User: The target is a glutaredoxin domain-containing protein.

Target sequence: MDDKKVLMITKIGCPYCERAKVVLNEALGGKYNDQIEFFVRENDMDRFGELKEKYQFLTVPTFIDKKTGAVLSDSKEETITDFMKEAVGY

Starting nanobody, numbered sequentially along the chain: EVQLVESGGGLVQPGRSLTLSCAASGFTFIWYAMGWYRQAPGKQRELVAAIRGVWTDYADSVKGRFTISRDNAKNSIYLQMNSLRPEDTALYYCARITTLFARKVNVWGQGTQVTVSS

Predicted structure:
């Protein structure tokens, strides 16, 4: 079952990841959360390595549109909002 | 609409250099990996070079001779082709790539012809 449109990649001890979560939960009011697969590096180190090789991101948090391969490595409200609108369509 | 427009192709002699350009529009350029592919007559389309951020990848046959680069301010990628050989003759395509490892392409340009001949 892979109905979530966006993959969000984070790690433990990541202040920018916490900022991104605040944007998703507070600024965006959780609007997109049911469309996001939340992935934490420490929960599956092998998959993290595969994702990093596949999408070639350098930093976390990273958002990936699973359909188009679009990648955003940022934690700012404006950029996250623009990315989620495009990926999800609302 | 999403568009990729290649330019810079032409007829060149072996050993010479050529620079291809690809201008992208209709999408947020920095979100995507980009690449150059080529197709010679009677052959399959093959990856020449790909770029995502600082990461690049090249076909073995062009390593050391070709360089991909990216200018995010101009929404463009480039292919510098040095020491050109007759076997580099092909239609060269700009591509927006879904994944670098799997080399999956979701948008193609129209192509620009490069012919290397005496």
């Amino acid at each position: 079952m892979d109905d979530k449109k966006v993959l969000m990649i984070t790690k433990i001890g990541c202040p920018y990841c916490e900022r991104a979560k605040v944007v998703l939960n507070e600024a965006l009011g959780g609007k997109y959360n049911d469309q996001i697969e939340f992935f934490v590096r420490e929960n599956d180190m092998d998959r993290f390595g595969e994702l990093k090789e596949k999408y070639q991101f350098l930093t976390v948090p990273t958002f990936i549109d699973k359909k188009t391969g679009a990648v955003l490595s940022d934690s700012k409200e404006e950029t996250i909002t623009d990315f989620m609108k495009e990926a999800v369509g609302y | 609409e999403v568009q990729l427009v290649e330019s810079g192709g032409g007829l060149v002699q072996p050993g010479r250099s050529l620079t291809l350009s690809c201008a992208a529009s209709g999408f947020t350029f920095i979100w995507y990996a980009m690449g150059w592919y080529r197709q010679a007559p009677g052959k399959q389309r093959e990856l020449v070079a790909a770029i995502r951020g600082v990461w690049t990848d090249y076909a073995d046959s062009v390593k050391g001779r070709f360089t991909i680069s990216r200018d995010n301010a101009k929404n463009s990628i480039y292919l510098q082709m040095n020491s050109l050989r007759p076997e580099d003759t092909a239609l060269y395509y700009c591509a927006r790539i879904t994944t670098l490892f799997a080399r999956k392409v979701n948008v193609w340009g129209q192509g620009t012809q490069v012919t290397v001949s005496s």

All structures and binding effects here are computed predictions, not laboratory measurements.

How does the first round, Trp31Leu in the binder's CDR1, fare?

Expert: It ranks worse than the starting design, which remains the running best. Neither is placed confidently on the target, so contacts cannot explain the difference.

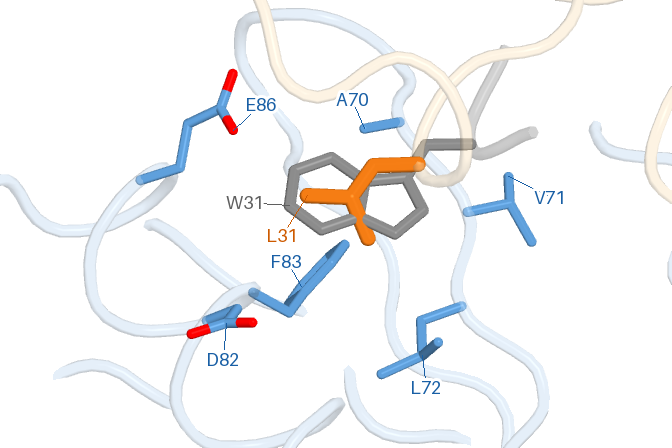
Trp31Leu near target Ala70, Val71 and Phe83, with the old side chain gray, the new one orange and target residues blue. In every panel, a dashed line is a polar contact in that particular model; the discussion ignores those that don't recur across predictions.

User: What about Trp31Pro?

Expert: It also underperforms the start in silico and is dropped. Proline restricts the backbone and lacks an amide hydrogen, but without a reliable pose for either design, the cause stays open.

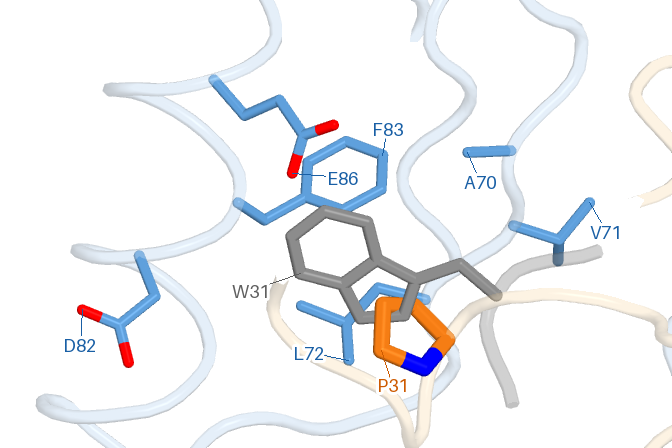
Trp31Pro with target Ala70, Val71 and Phe83.

User: And Trp31Ile?

Expert: This mutation is predicted to diminish binding, again with no dependable pose. Three smaller replacements all trail tryptophan, suggesting that its broad ring is useful. Trp31 stays.

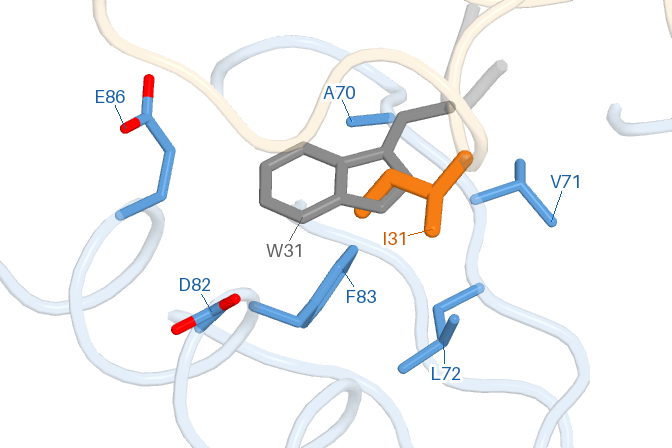
Trp31Ile with target Ala70, Val71 and Phe83.

User: What does Phe101Ile do in CDR3?

Expert: It outperforms the start in silico and becomes the running best. The nanobody now adopts a confident pose, with its Ile101 resting against target Lys54. A smaller, nonaromatic side chain may fit more easily there, though the start offers no trustworthy contacts for comparison.

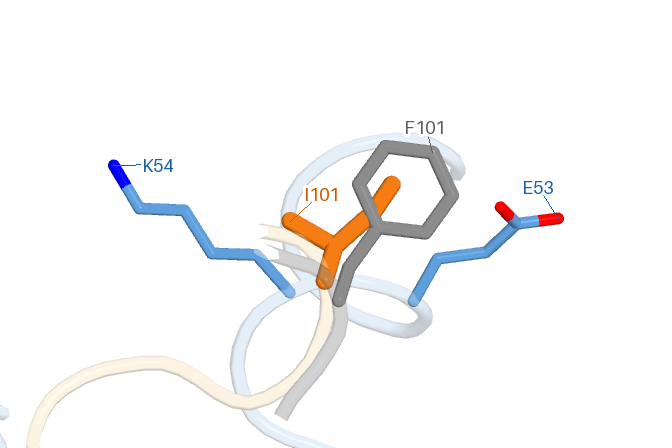
Phe101Ile beside target Glu53 and Lys54.

User: With Ile101 in place, how does the neighboring Leu100Asp rank?

Expert: Far worse, so leucine stays. Binder Leu100 lies against target Gln56 and forms a backbone-to-backbone hydrogen bond with target Lys54. With aspartate, the pose becomes uncertain. Aspartate could make the same backbone bond, so the likelier problem is exchanging nonpolar surface for a charge that is costly to shield from water.

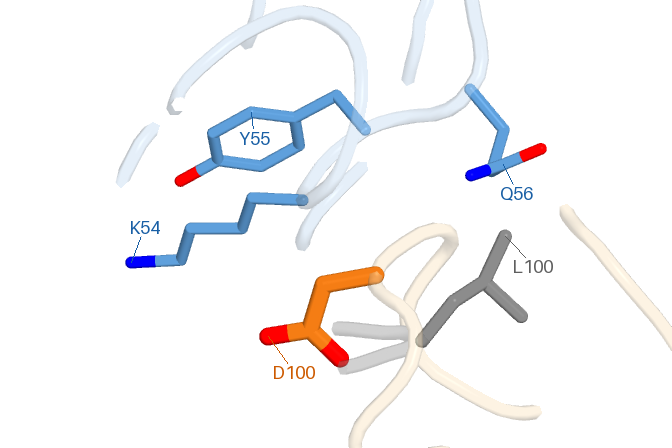
Leu100Asp with target Lys54, Tyr55 and Gln56.

User: What happens with Arg52Leu in CDR2?

Expert: It is predicted to diminish binding sharply. Binder Arg52 hydrogen-bonds to the backbone of target Tyr55 and Gly69 and leans on target Gln56 and Val71. Leucine's side chain cannot donate hydrogen bonds, which may be why this variant has no reliable placement.

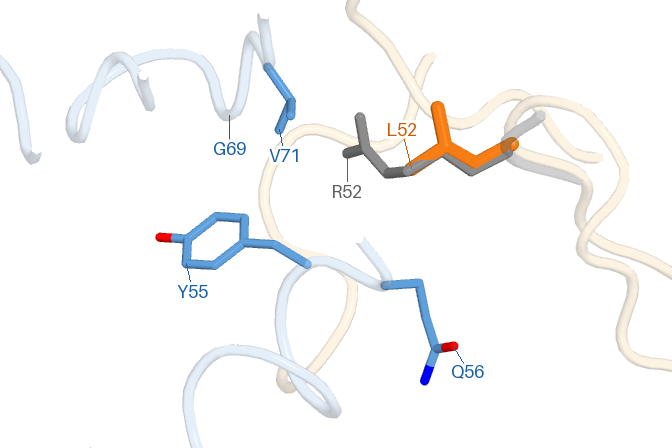
Arg52Leu laid onto the running best's pose, with target Tyr55, Gln56, Gly69 and Val71.

User: And Arg52Val?

Expert: It too ranks far worse than the running best, and its pose is unresolved. Both nonpolar replacements give up arginine's long reach and its hydrogen bond donors, which the target's backbone seems to call for here. Arg52 is kept.

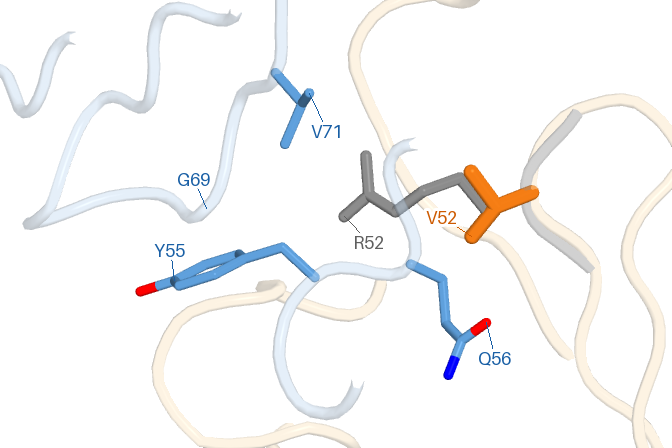
Arg52Val overlaid on the running best's pose, with target Tyr55, Gln56, Gly69 and Val71.

User: How does Val54Phe, also in CDR2, compare?

Expert: It ranks about the same and is not adopted. Binder Val54 only grazes target Leu58, and phenylalanine finds no consistent contact. The position appears too peripheral for extra bulk to matter.

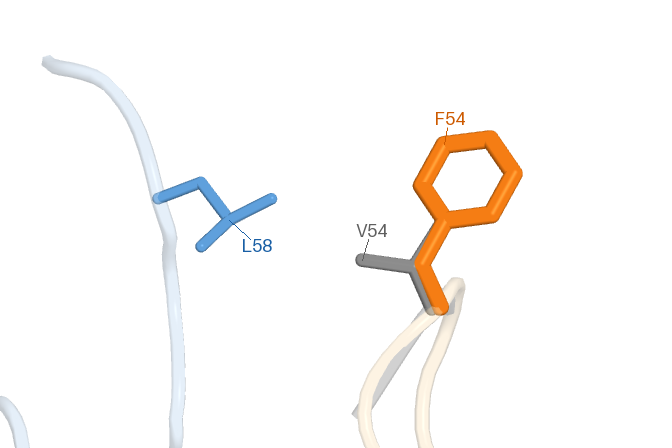
Val54Phe near target Leu58.

User: What about Trp55Gly in the same loop?

Expert: Predicted binding is essentially unchanged, and the running best stands. Binder Trp55 both packs against and hydrogen-bonds to target Gln56, whereas glycine hardly reaches it. Those contacts apparently bring little net benefit.

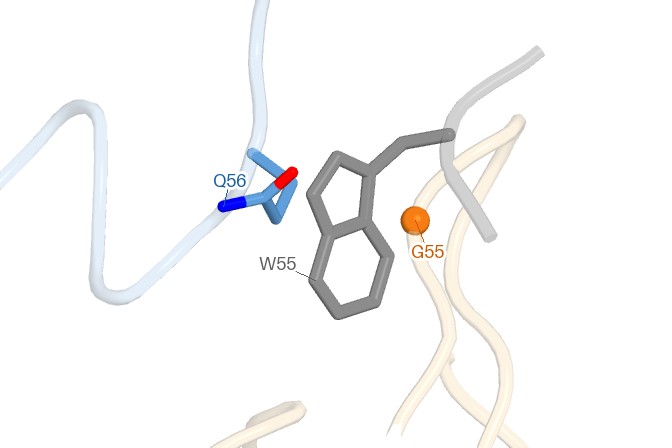
Trp55Gly beside target Gln56.

User: And Trp55Asn?

Expert: It ranks about level with the running best and is not carried forward. Asparagine's small amide preserves the hydrogen bond and packing with target Gln56, yet glycine does about as well without them.

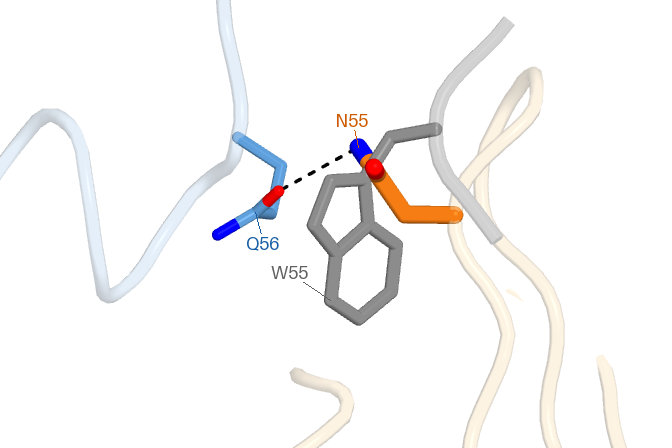
Trp55Asn beside target Gln56.

User: Back in CDR1, what does Tyr32Arg do?

Expert: It underperforms badly in silico, so tyrosine stays. Binder Tyr32 hydrogen-bonds to target Thr68 and covers the stretch from Thr68 through Gly69 to Ala70. With arginine, no convincing pose emerges. These small target residues plausibly suit a flat ring better than a flexible, charged chain.

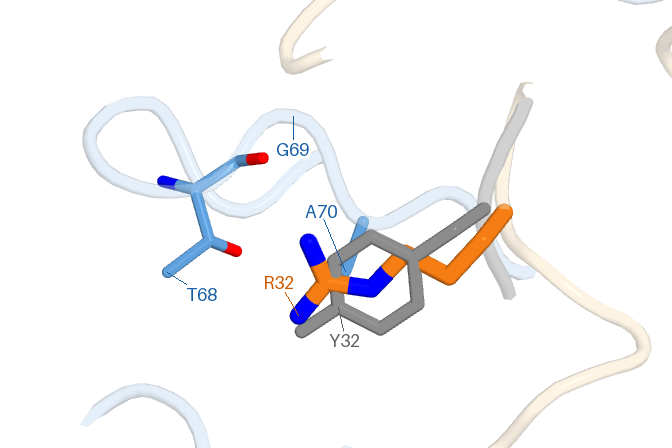
Tyr32Arg laid onto the running best's pose, with target Thr68, Gly69 and Ala70.

User: How does Trp55Val fare in CDR2?

Expert: It ranks better, and Val55 joins Ile101 in the running best. Valine gives up tryptophan's hydrogen bond and only brushes target Gln56 in this model, so the contacts do not explain the gain. Since glycine and asparagine bring no benefit, smaller size alone seems insufficient. Valine's branched shape might favor a useful loop conformation.

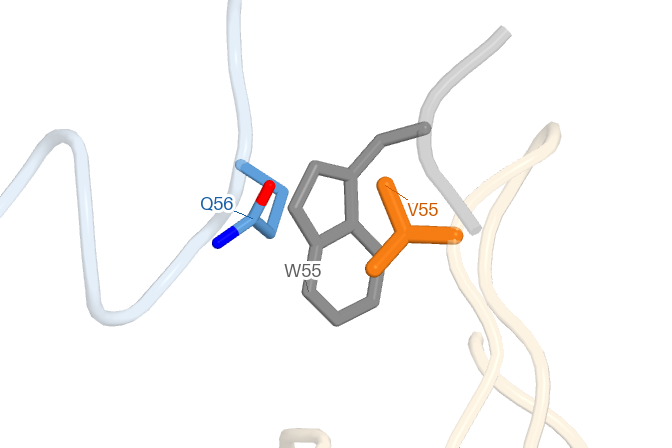
Trp55Val beside target Gln56.

User: What is the result of Thr98Trp in CDR3?

Expert: It ranks worse, and threonine is retained. Binder Thr98 sits against target Thr68. Tryptophan keeps that contact, extends to target Gly69 and hydrogen-bonds to the backbone of target Lys66, while binder Arg52 gains packing with target Val71. The added contacts do not account for the decline, although accommodating such a large ring may carry a cost.

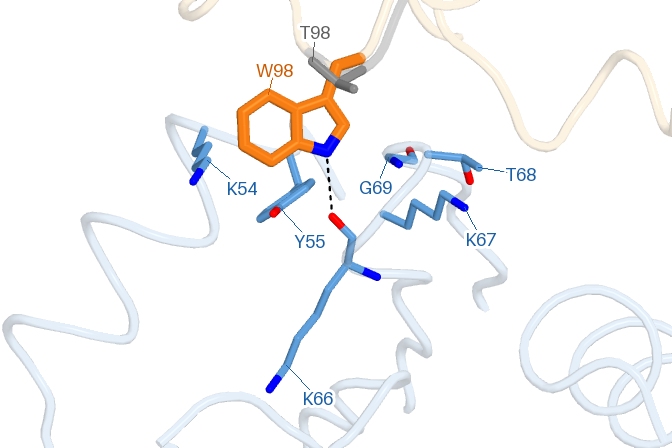
Thr98Trp with target Lys66, Thr68 and Gly69.

User: What about Ala102Asp, further along CDR3?

Expert: It is predicted to boost binding greatly. Binder Ala102 has no lasting contact with the target, whereas aspartate forms a salt bridge with target Lys54. Pairing a carboxylate with that positive charge probably explains the gain. The running best now carries Val55, Ile101 and Asp102.

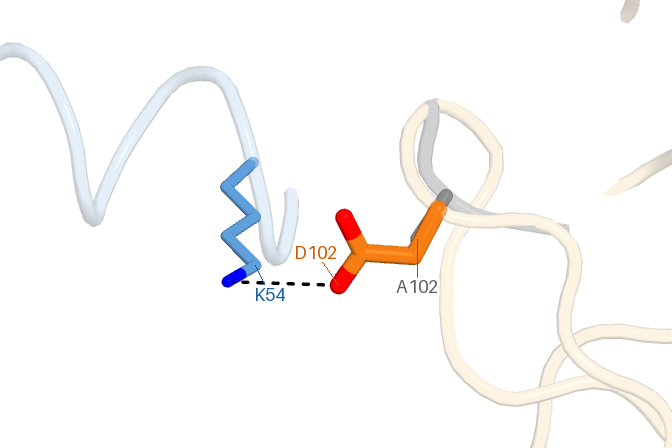
Ala102Asp beside target Lys54.

User: How does Trp31Ile in CDR1 fare on this background?

Expert: It ranks far worse, so Trp31 stays. The binder's tryptophan packs against target Ala70, Asp82, Phe83 and Glu86, spanning a strand and a helix, while its backbone hydrogen-bonds to that of target Val71. Isoleucine keeps the backbone bond and touches target Ala70, Val71 and Phe83, but misses Asp82 and Glu86. Elsewhere, binder Tyr32 gains a hydrogen bond to target Glu86, and binder Val55 loses its packing with target Gln56. The ring's broad coverage seems to matter beyond simple hydrophobicity, in keeping with the earlier rounds at this position.

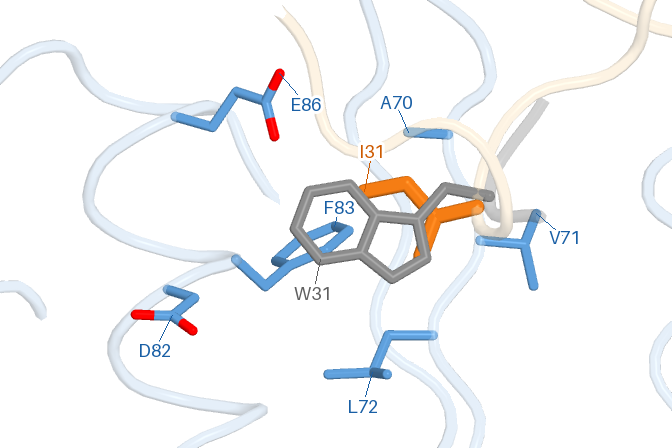
Trp31Ile with target Ala70, Val71, Asp82, Phe83 and Glu86.

User: And Tyr32Ile next door?

Expert: It underperforms in silico and is set aside. Isoleucine touches target Thr68 and Ala70, as tyrosine does in the running best, so the contact changes lie elsewhere. Binder Thr28 gains backbone and side-chain hydrogen bonds to target Glu86. However, binder Asp102 loses its salt bridge with target Lys54, and binder Asn106 loses its hydrogen bond to the backbone of target Thr68. Tyrosine may help seat the nanobody so that CDR3 can make those bonds.

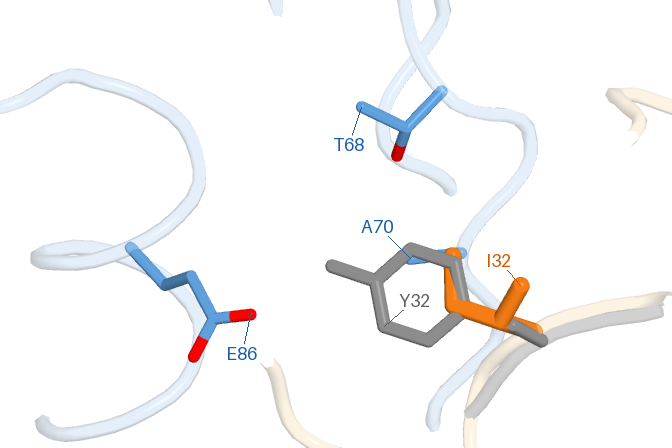
Tyr32Ile with target Thr68, Ala70 and Glu86.

User: What does Ile101Glu do in CDR3?

Expert: It makes little difference to predicted binding, and Ile101 remains. Isoleucine nestles against Glu53 and Lys54 on a target helix, while glutamate only skims Lys54. That packing therefore looks dispensable, and the earlier gain may owe more to removing phenylalanine than to isoleucine itself.

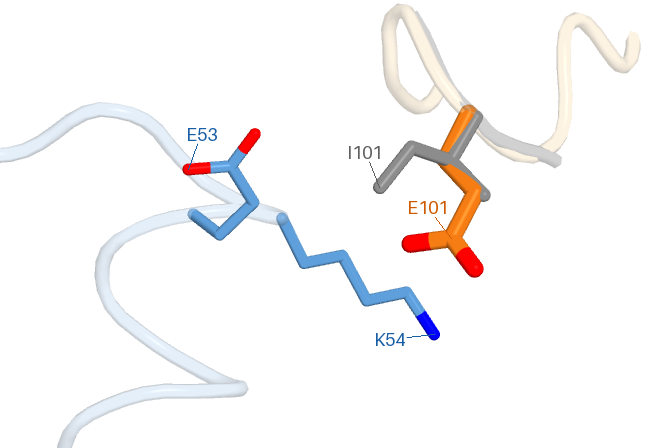
Ile101Glu beside target Glu53 and Lys54.

User: How about Asp102Tyr?

Expert: It underperforms by a wide margin in silico, so Asp102 is kept. Tyrosine lies against target Lys54 but cannot form aspartate's salt bridge. With both alanine and tyrosine far behind, negative charge appears to be the useful feature.

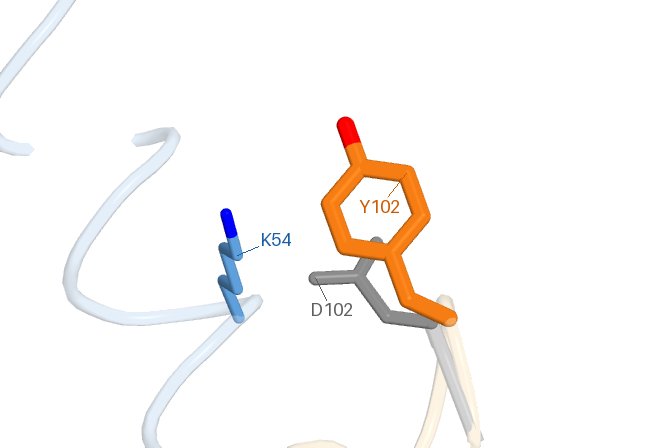
Asp102Tyr beside target Lys54.

User: What happens with Tyr32Lys in CDR1?

Expert: It is predicted to diminish binding severely, leaving the running best unchanged. Tyrosine's packing with target Thr68 and Ala70 gives way to an uncertain pose. This echoes arginine and suggests that long, positive side chains suit this surface poorly, while nonpolar isoleucine is a partial substitute.

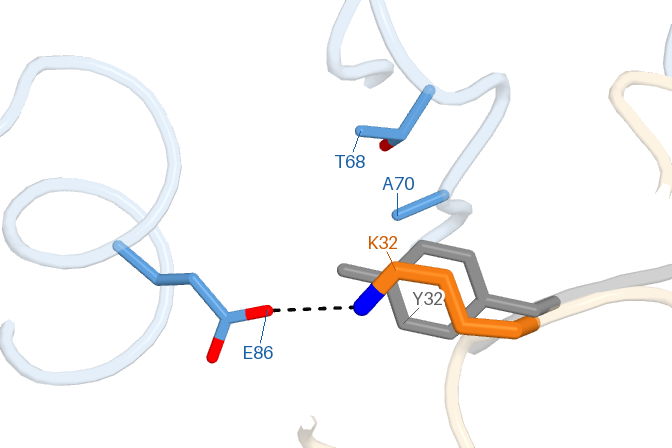
Tyr32Lys with target Thr68, Ala70 and Glu86.

User: Which design is best overall?

Expert: The one combining Trp55Val, Phe101Ile and Ala102Asp. It ranks far better than the start and has a confidently predicted interface.

Its sequence: EVQLVESGGGLVQPGRSLTLSCAASGFTFIWYAMGWYRQAPGKQRELVAAIRGVVTDYADSVKGRFTISRDNAKNSIYLQMNSLRPEDTALYYCARITTLIDRKVNVWGQGTQVTVSS

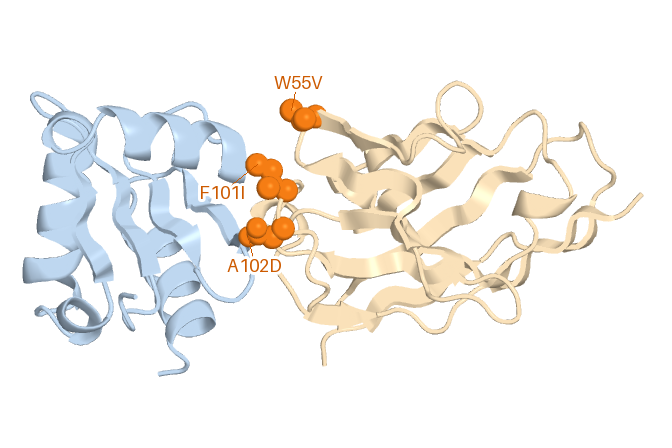
The whole final complex, with the target pale blue, the binder pale orange and the side chains that differ from the start as orange spheres.

User: What does this target want from a binder?

Expert: The predictions favor two aromatic residues in CDR1: Trp31 spanning target Ala70 and the helix around Phe83, and Tyr32 lying over target Thr68 and Ala70. In CDR2, they favor the long hydrogen bond donor Arg52, which reaches the backbone of target Gly69 and packs against Gln56. Valine is the best residue tried at binder position 55, also beside target Gln56, though the reason is unclear.

In CDR3, they favor a negative charge at 102 to pair with target Lys54, and isoleucine or glutamate at 101. Binder Thr98 and Asn106 meet target Thr68, and binder Thr99 rests on target Lys54 and Tyr55, although no round tests positions 99 or 106.

On the binder, the predictions argue against shrinking Trp31, placing a positive charge at 32, shorter nonpolar residues at 52, tryptophan at 98, aspartate at 100, phenylalanine at 101 and removing the charge at 102.